The target is 2-oxo-4-hydroxy-4-carboxy-5-ureidoimidazoline decarboxylase from Comamonas odontotermitis.

Target sequence: MTTTSTHPTPSLDELNTMAHGDFVAALGEVFEYAPWVAESAARQRPFAGIDALHAAMLAAVHASPREQAVRFLCGHPELSASAVRSGTLTSDSQQEQQSAGLGDLEKEQGERLATLNQTYRTRHGFPFIACVRHYTRMGLFAELASRTERDTEQEFAEALRQIGFISRLRLAQRVRMGSLQAA

Starting minibinder sequence: MSLEEKVMEILSYFIDNGEYKKAYKFYVTFDNFVEEYGDYYSEDEAYEKFKEEYLDEFEEYLR

A model of the two together, with the target as the first chain:
Amino acid sequence: MTTTSTHPTPSLDELNTMAHGDFVAALGEVFEYAPWVAESAARQRPFAGIDALHAAMLAAVHASPREQAVRFLCGHPELSASAVRSGTLTSDSQQEQQSAGLGDLEKEQGERLATLNQTYRTRHGFPFIACVRHYTRMGLFAELASRTERDTEQEFAEALRQIGFISRLRLAQRVRMGSLQAA
Amino acid sequence: MSLEEKVMEILSYFIDNGEYKKAYKFYVTFDNFVEEYGDYYSEDEAYEKFKEEYLDEFEEYLR
């Protein structure tokens, strides 16, 4: 018997004081398939604000060995019309790609996106990562084409920068900002 | 054809031919132009103005 529960979104104060396992359960999915990021941040509590919490999570990624960072990037799903339609993405990735309209791409455009992703992955050794909230659909195609031809070390840094944008948005969804209501 | 469909067709042409730098330059040029002129024109009017001012870069495709 499993209970699917929707816990109230914790405040920062609650995150700072809850058990380690509860913290990781609350935030472990912020970085795709990388609960070790939340585990690292939990050991650095307490945090003065959501930005400090996010910075500690990013610091864990940046401090990791190159191979671990690459494996983390490789676990991140690519932009995919077929994956959006089939529902094979994590909940966060599904919502993000649906909001960008990627499930509505015509078949030919979905195939073009898949080919571009393959070219990028072959060139750099990790998937194309972008915070889709920052781009139009047209812009995502152009961005992917451009970044395929960039230097791989520059692209590694850019992929992590995009992870920063993605994770900040995901974190904001998981931390209750109750102080706004006290005003 | 919607503006997005027109732009995607040109982008797709460059992408399919491996002209990734042209694809990116086309989109950025278009996006900057629309951002600068979008308050003064509809999207269709901005697109037609863009073609008029940048025809030589896209001549073979805009025929």

All structures and binding changes described here are computational predictions, and none has been checked by experiment.

Round 1 makes the binder substitutions E4K, K21E and F30V. E4 in helix 1 and F30 in helix 2 both rest against target M138, while K21 grazes target E149. The variant is predicted to be severely damaging and is dropped. The model cannot place it reliably on the target. Valine may cover M138 too poorly, or the new glutamate may repel E149.

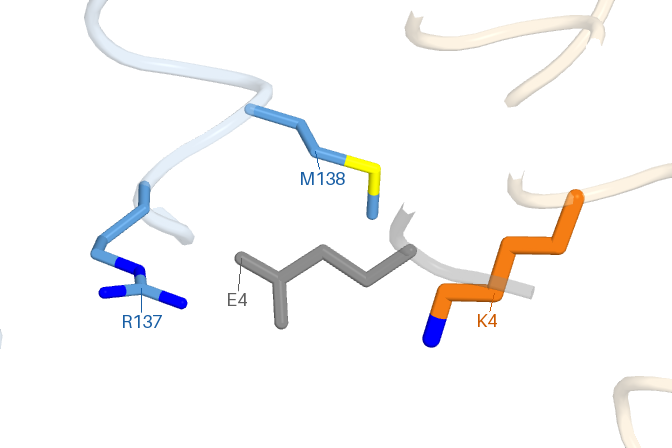
E4K overlaid on the parent's pose near target R137 and M138, with the old side chain gray, the new one orange and target residues blue. Throughout, dashed lines are the polar contacts of just the one model drawn; a bond that most other predictions lack is treated as absent in the text.

Round 2 introduces M8W, S12N, F30Y and E48K. In helix 1, M8 touches target Q109, M138 and F141, and S12 hydrogen-bonds to target Q109 and R112. F30 meets M138, and E48 in helix 3 has no lasting contact. The modelled interaction gets stronger, and this becomes the parent sequence. W8 adds target R137 to the old contacts, N12 keeps the Q109 bond and lies against R112, and Y30 stays on M138, while binder E4 slips away from it. The broad indole plausibly covers more surface, though no substitution is isolated.

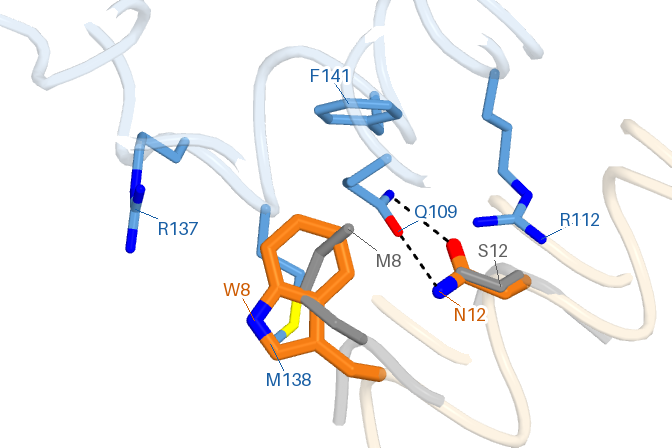
M8W and S12N with target Q109, R112, R137, M138 and F141.

Round 3 tries S2T near the N-terminus, E5D in helix 1 and N32D in helix 2, where no residue steadily touches the target. The set is predicted to be tolerated, without gain, so the parent sequence stays. The replacements also remain off the interface.

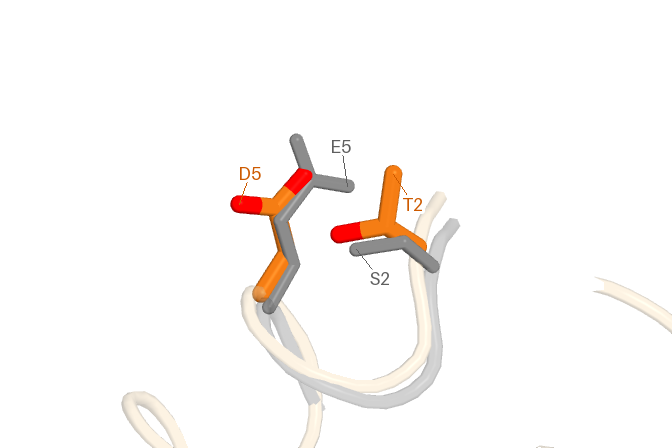
S2T and E5D, with no target residue close enough to draw.

Round 4 combines L11H, D16Q, Y20F and Y27M. In helix 1, L11 contacts target M138 and D16 forms a salt bridge with target R112. In helix 2, Y20 lies against target L116, A145, T148 and E149, while Y27 hydrogen-bonds to target T136 and covers M138, G139 and A142. The calculation strongly disfavors the variant, which is set aside. No dependable pose emerges, perhaps because a polar histidine arrives beside M138 just as the groups forming the salt bridge and the T136 bond disappear.

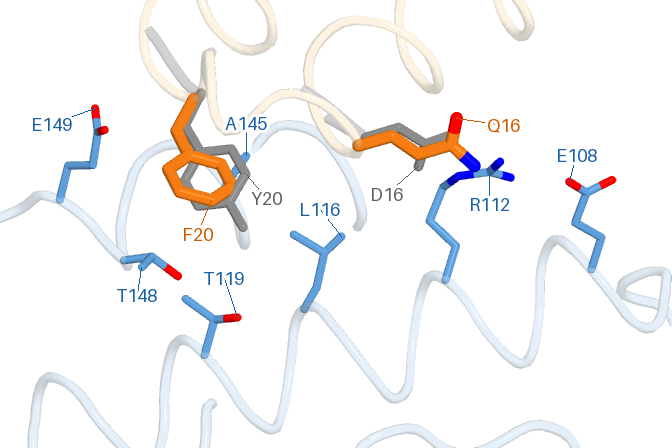
Y20F and D16Q overlaid on the parent's pose, with target residues including R112, L116 and E149.

Round 5 tests N12L, G18M, Y20F and Y27W. N12 and Y27 supply the hydrogen bonds to target Q109 and T136, Y20 occupies the patch around target L116, and G18 in a loop skims target E149. This design ranks lower and is not kept. L12 touches R112 and F141, F20 adds target T119, M18 brushes T119, and W27 retains the tyrosine's packing. Both hydrogen bonds are gone, however, and the added nonpolar contact apparently fails to compensate.

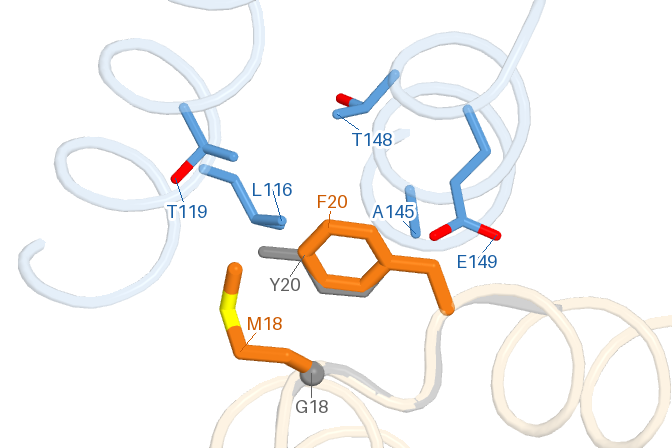
Y20F and G18M with target L116, T119, A145, T148 and E149.

Round 6 makes I10V in helix 1, F26L in helix 2 and S42D in a loop, all at positions without stable target contact. The ranking is essentially unchanged, as is the parent sequence. The new side chains likewise leave the target alone.

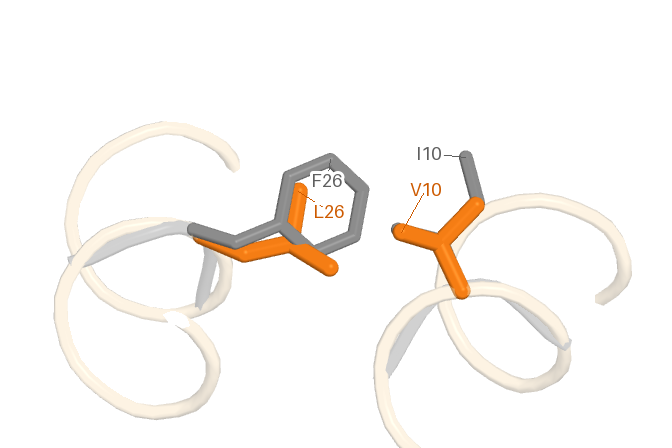
I10V and F26L, with no target residue within drawing range.

Round 7 brings E5D and K6R to helix 1 and A46L and E52K to helix 3. None of the old residues holds a target contact. The combination is predicted to be advantageous and becomes the parent sequence. The new residues form no steady contacts either, so the interface offers no explanation. An effect on the binder's own fold or charge is possible.

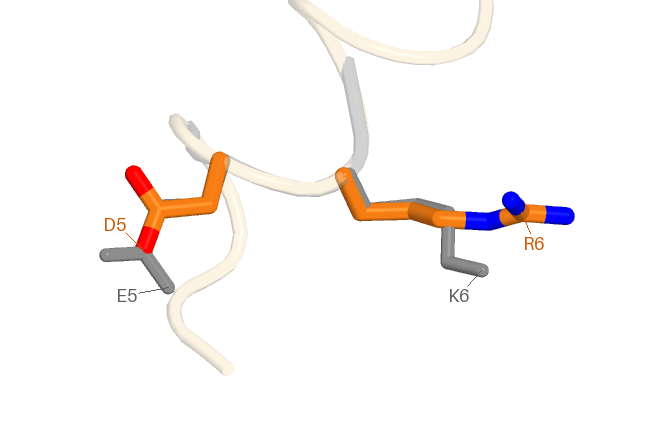
E5D and K6R, with no target residue near enough to show.

Round 8 applies E4R, L11I, Y27F and Y30I. All these binder positions border target M138, E4 only faintly, and Y27 also bonds to target T136. By the model, the variant is far less likely to bind, and it is discarded. Its placement is uncertain. Phenylalanine lacks the hydroxyl for T136, and the β-branched isoleucines may fit poorly around the methionine.

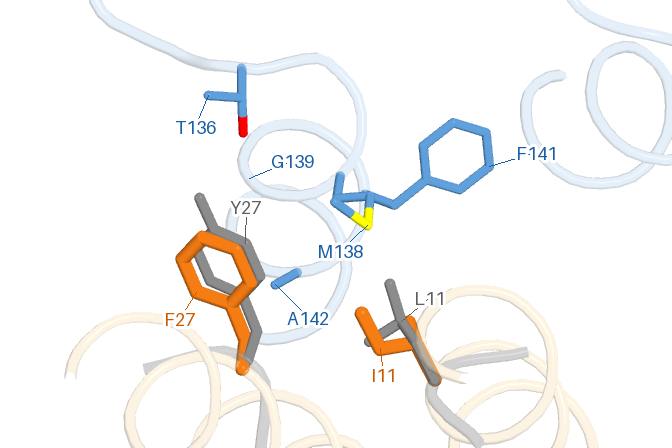
Y27F and L11I with target T136, M138, G139, F141 and A142.

Round 9 examines V7A, I15V, Y20F and Y24F. In helix 1, V7 touches target M138 and I15 touches target R112, L116 and F141. In helix 2, Y20 sits by L116 and Y24 by target A142 and S146. The calculation finds little difference, and the parent sequence is retained. A7 still reaches M138, V15 loses F141, F20 gains T119, and F24 keeps the tyrosine's contacts. These tyrosines seem to contribute through their rings more than their hydroxyls.

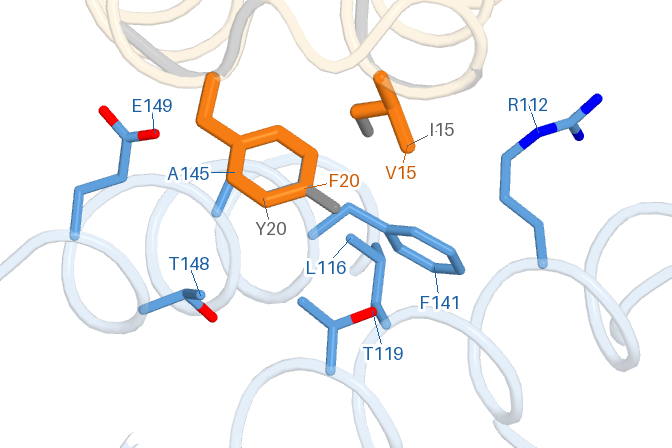
Y20F and I15V with target residues including R112, L116, T119 and F141.

Round 10 joins V7A and Y20F with N12Q and D16E. V7 and Y20 pack around target M138 and L116 respectively, N12 bonds to target Q109, and D16 pairs with target R112. The modelled interaction gets weaker, so nothing carries forward. A7 and F20 preserve their packing and E16 keeps the salt bridge, but Q12 bonds to R112 instead of Q109 and reaches F141. Since V7A and Y20F were tolerated in round 9, the longer side chains at 12 and 16 are the likelier cause.

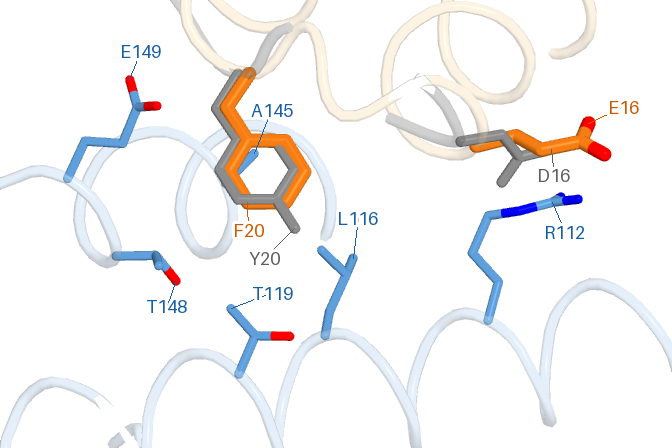
Y20F and D16E with target residues including R112, L116 and E149.

Round 11 places E19M in a loop and K25E and V34I in helix 2, replacing residues with no persistent target contact. The predicted effect is neutral, and the parent sequence stands. No new contacts appear at these positions.

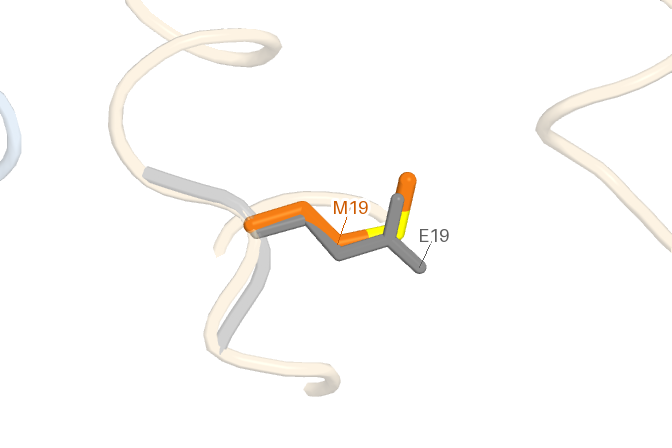
E19M, with no target residue close enough to appear.

Round 12 substitutes D16V, Y20E and Y24R. D16 pairs with target R112, Y20 spans target L116 to E149, and Y24 covers target A142 and S146. The variant ranks far lower and is abandoned. There is no trustworthy model of its complex. Valine cannot form the salt bridge, and charged side chains probably suit the ring sites badly, especially a glutamate beside E149.

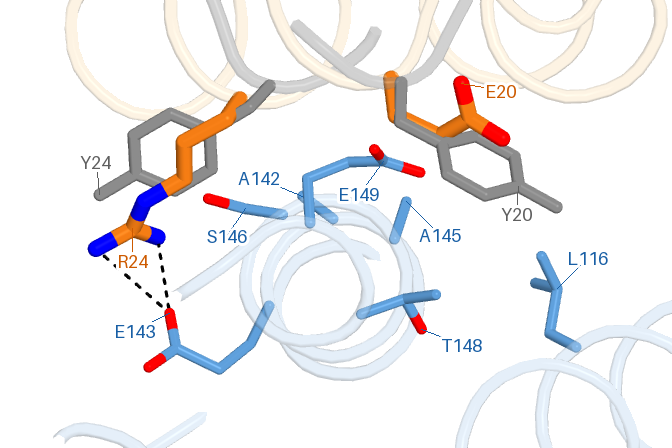
Y20E and Y24R with target residues including L116, A142, S146 and E149.

Round 13 makes E4Y, W8Y, N12D and Y24H. E4 lightly touches target M138, W8 spreads across target Q109, R137, M138 and F141, N12 bonds to Q109, and Y24 meets target A142 and S146. The prediction is a large loss, leaving the parent sequence in place. No reliable pose is found. Smaller rings at 8 and 24 could weaken packing on both helices, although the causes cannot be separated.

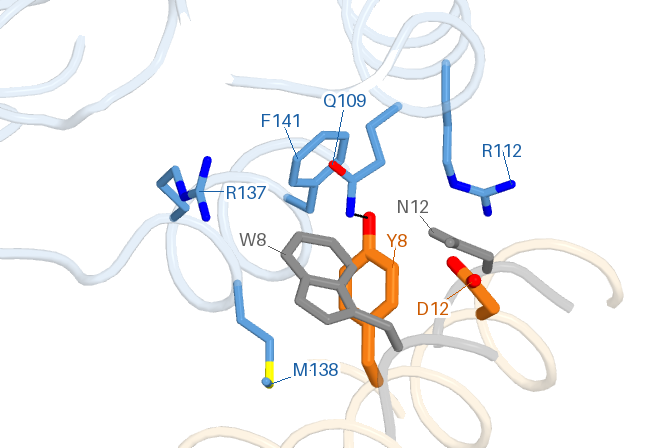
W8Y and N12D with target Q109, R112, R137, M138 and F141.

Round 14 tries S2T, N12L, K21N and Y24G. S2 is off the interface, N12 bonds to target Q109, K21 just reaches target E149, and Y24 rests on target A142 and S146. The set is disfavored by the calculation and is not adopted. N21 now packs against E149, but G24 scarcely meets its partners. L12 again trades the Q109 bond for F141 contact, and binder W8 also loses Q109. The missing ring and hydrogen bond probably both matter, and glycine may loosen the helix.

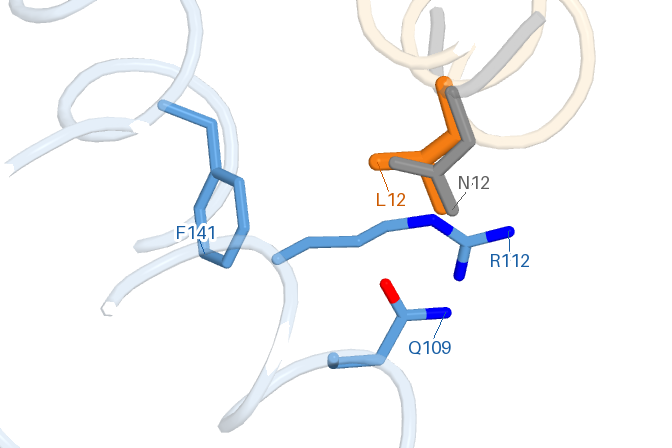
N12L with target Q109, R112 and F141.

Round 15 alters helix 1 with V7S, W8F, L11R and N12P. V7, W8 and L11 surround target M138, and N12 bonds to target Q109. Predicted binding becomes much weaker, and the variant is dropped. The model settles on no convincing arrangement. Serine and arginine bring polarity to a hydrophobic contact, and proline is likely to disrupt the helix.

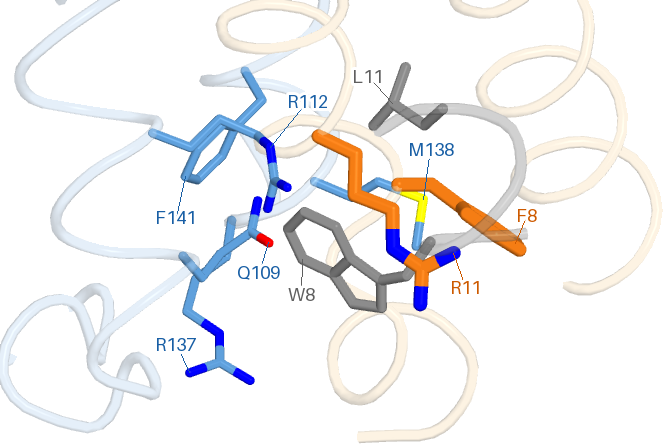
L11R and W8F overlaid on the parent's pose, with target Q109, R112, R137, M138 and F141.

Round 16 introduces W8M, Y20F, Y24H and V34L. W8 covers target Q109, R137, M138 and F141, Y20 lies by target L116, Y24 touches target A142 and S146, and V34 has no steady partner. This design ranks much lower and goes no further. F20 gains T119 and L34 stays clear, but M8 loses Q109 and R137, H24 loses A142, and binder Y27 loses its T136 bond. Reduced coverage at 8 and 24 is the likeliest explanation.

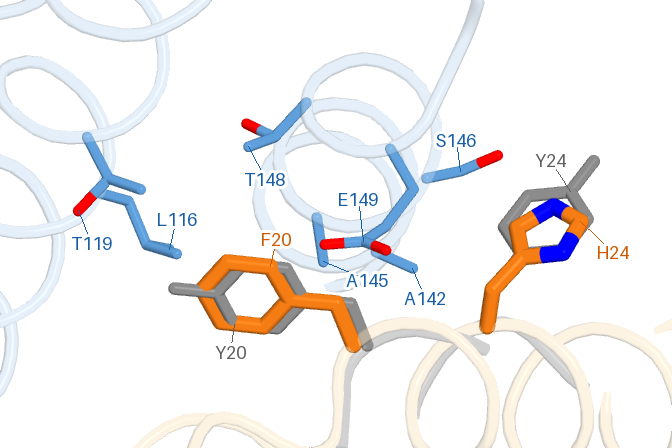
Y20F and Y24H with target residues including L116, T119, A142 and S146.

Round 17 combines E19M in the loop with F26L and Y40K in helix 2, none replacing a steady target contact. The model rates the variant more likely to bind, and it becomes the parent sequence. The new residues also stay off the target, leaving the gain unexplained by contacts. E19M and F26L appeared in neutral sets earlier, which hints at Y40K or the combination without isolating either.

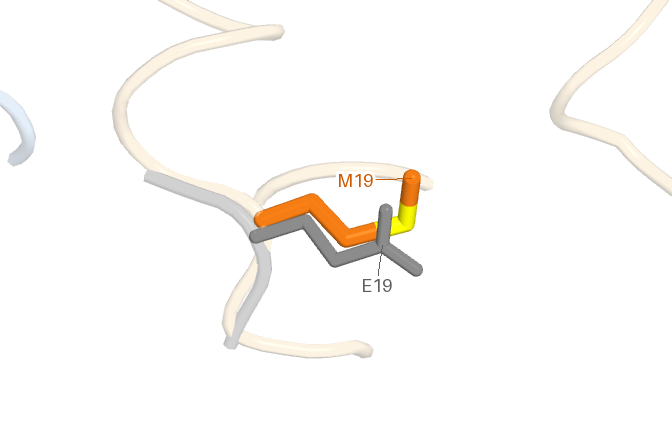
E19M, with no target residue near enough to draw.

Round 18 tests V7M, D16Q and Y24L. V7 touches target M138, D16 pairs with target R112 while lying near the like-charged target E108, and Y24 covers target A142 and S146. The set is predicted to be damaging, so the parent sequence remains. M7 keeps M138, but binder L11 loses it. Q16 only brushes R112, and L24 no longer reaches A142. Losing the salt bridge and ring probably outweighs any relief from E108 repulsion.

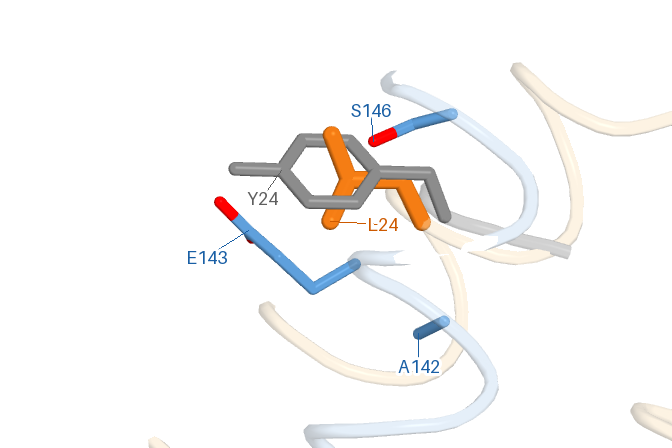
Y24L with target A142, E143 and S146.

The best design is that of round 17. It carries the substitutions from rounds 2, 7 and 17, ranks far above the start and has a confidently predicted interface.

Final sequence: MSLEDRVWEILNYFIDNGMYKKAYKLYVTYDNFVEEYGDKYSEDELYKKFKKEYLDEFEEYLR

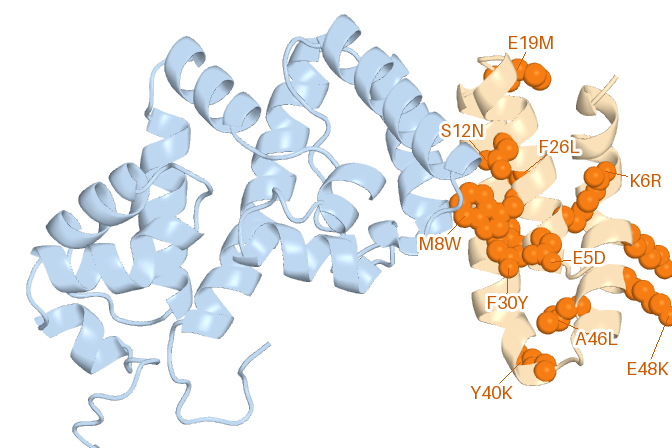
The final complex, with the target pale blue, the binder pale orange and side chains that differ from the start as orange spheres.

The predictions favor a binder that encloses target M138 with nonpolar and aromatic side chains: V7, W8, L11, Y27 and Y30, with the tryptophan also reaching target Q109, R137 and F141. They favor a short polar residue at 12 that bonds to target Q109, aspartate at 16 for target R112, and tyrosine at 27 for target T136. Binder position 15 suits a branched hydrophobic residue against target R112 and L116. Positions 20 and 24 suit tyrosine or phenylalanine, covering the target around L116 and A145 and around A142 and S146, respectively.

Because substitutions came in groups, each preference is an inference, and some gains arose away from the interface. The calculations argue against polar or charged replacements around M138, smaller side chains at 8, giving up the six-membered rings at 20 and 24, proline in helix 1, and sacrificing the hydrogen bonds or the salt bridge for extra hydrophobic contact.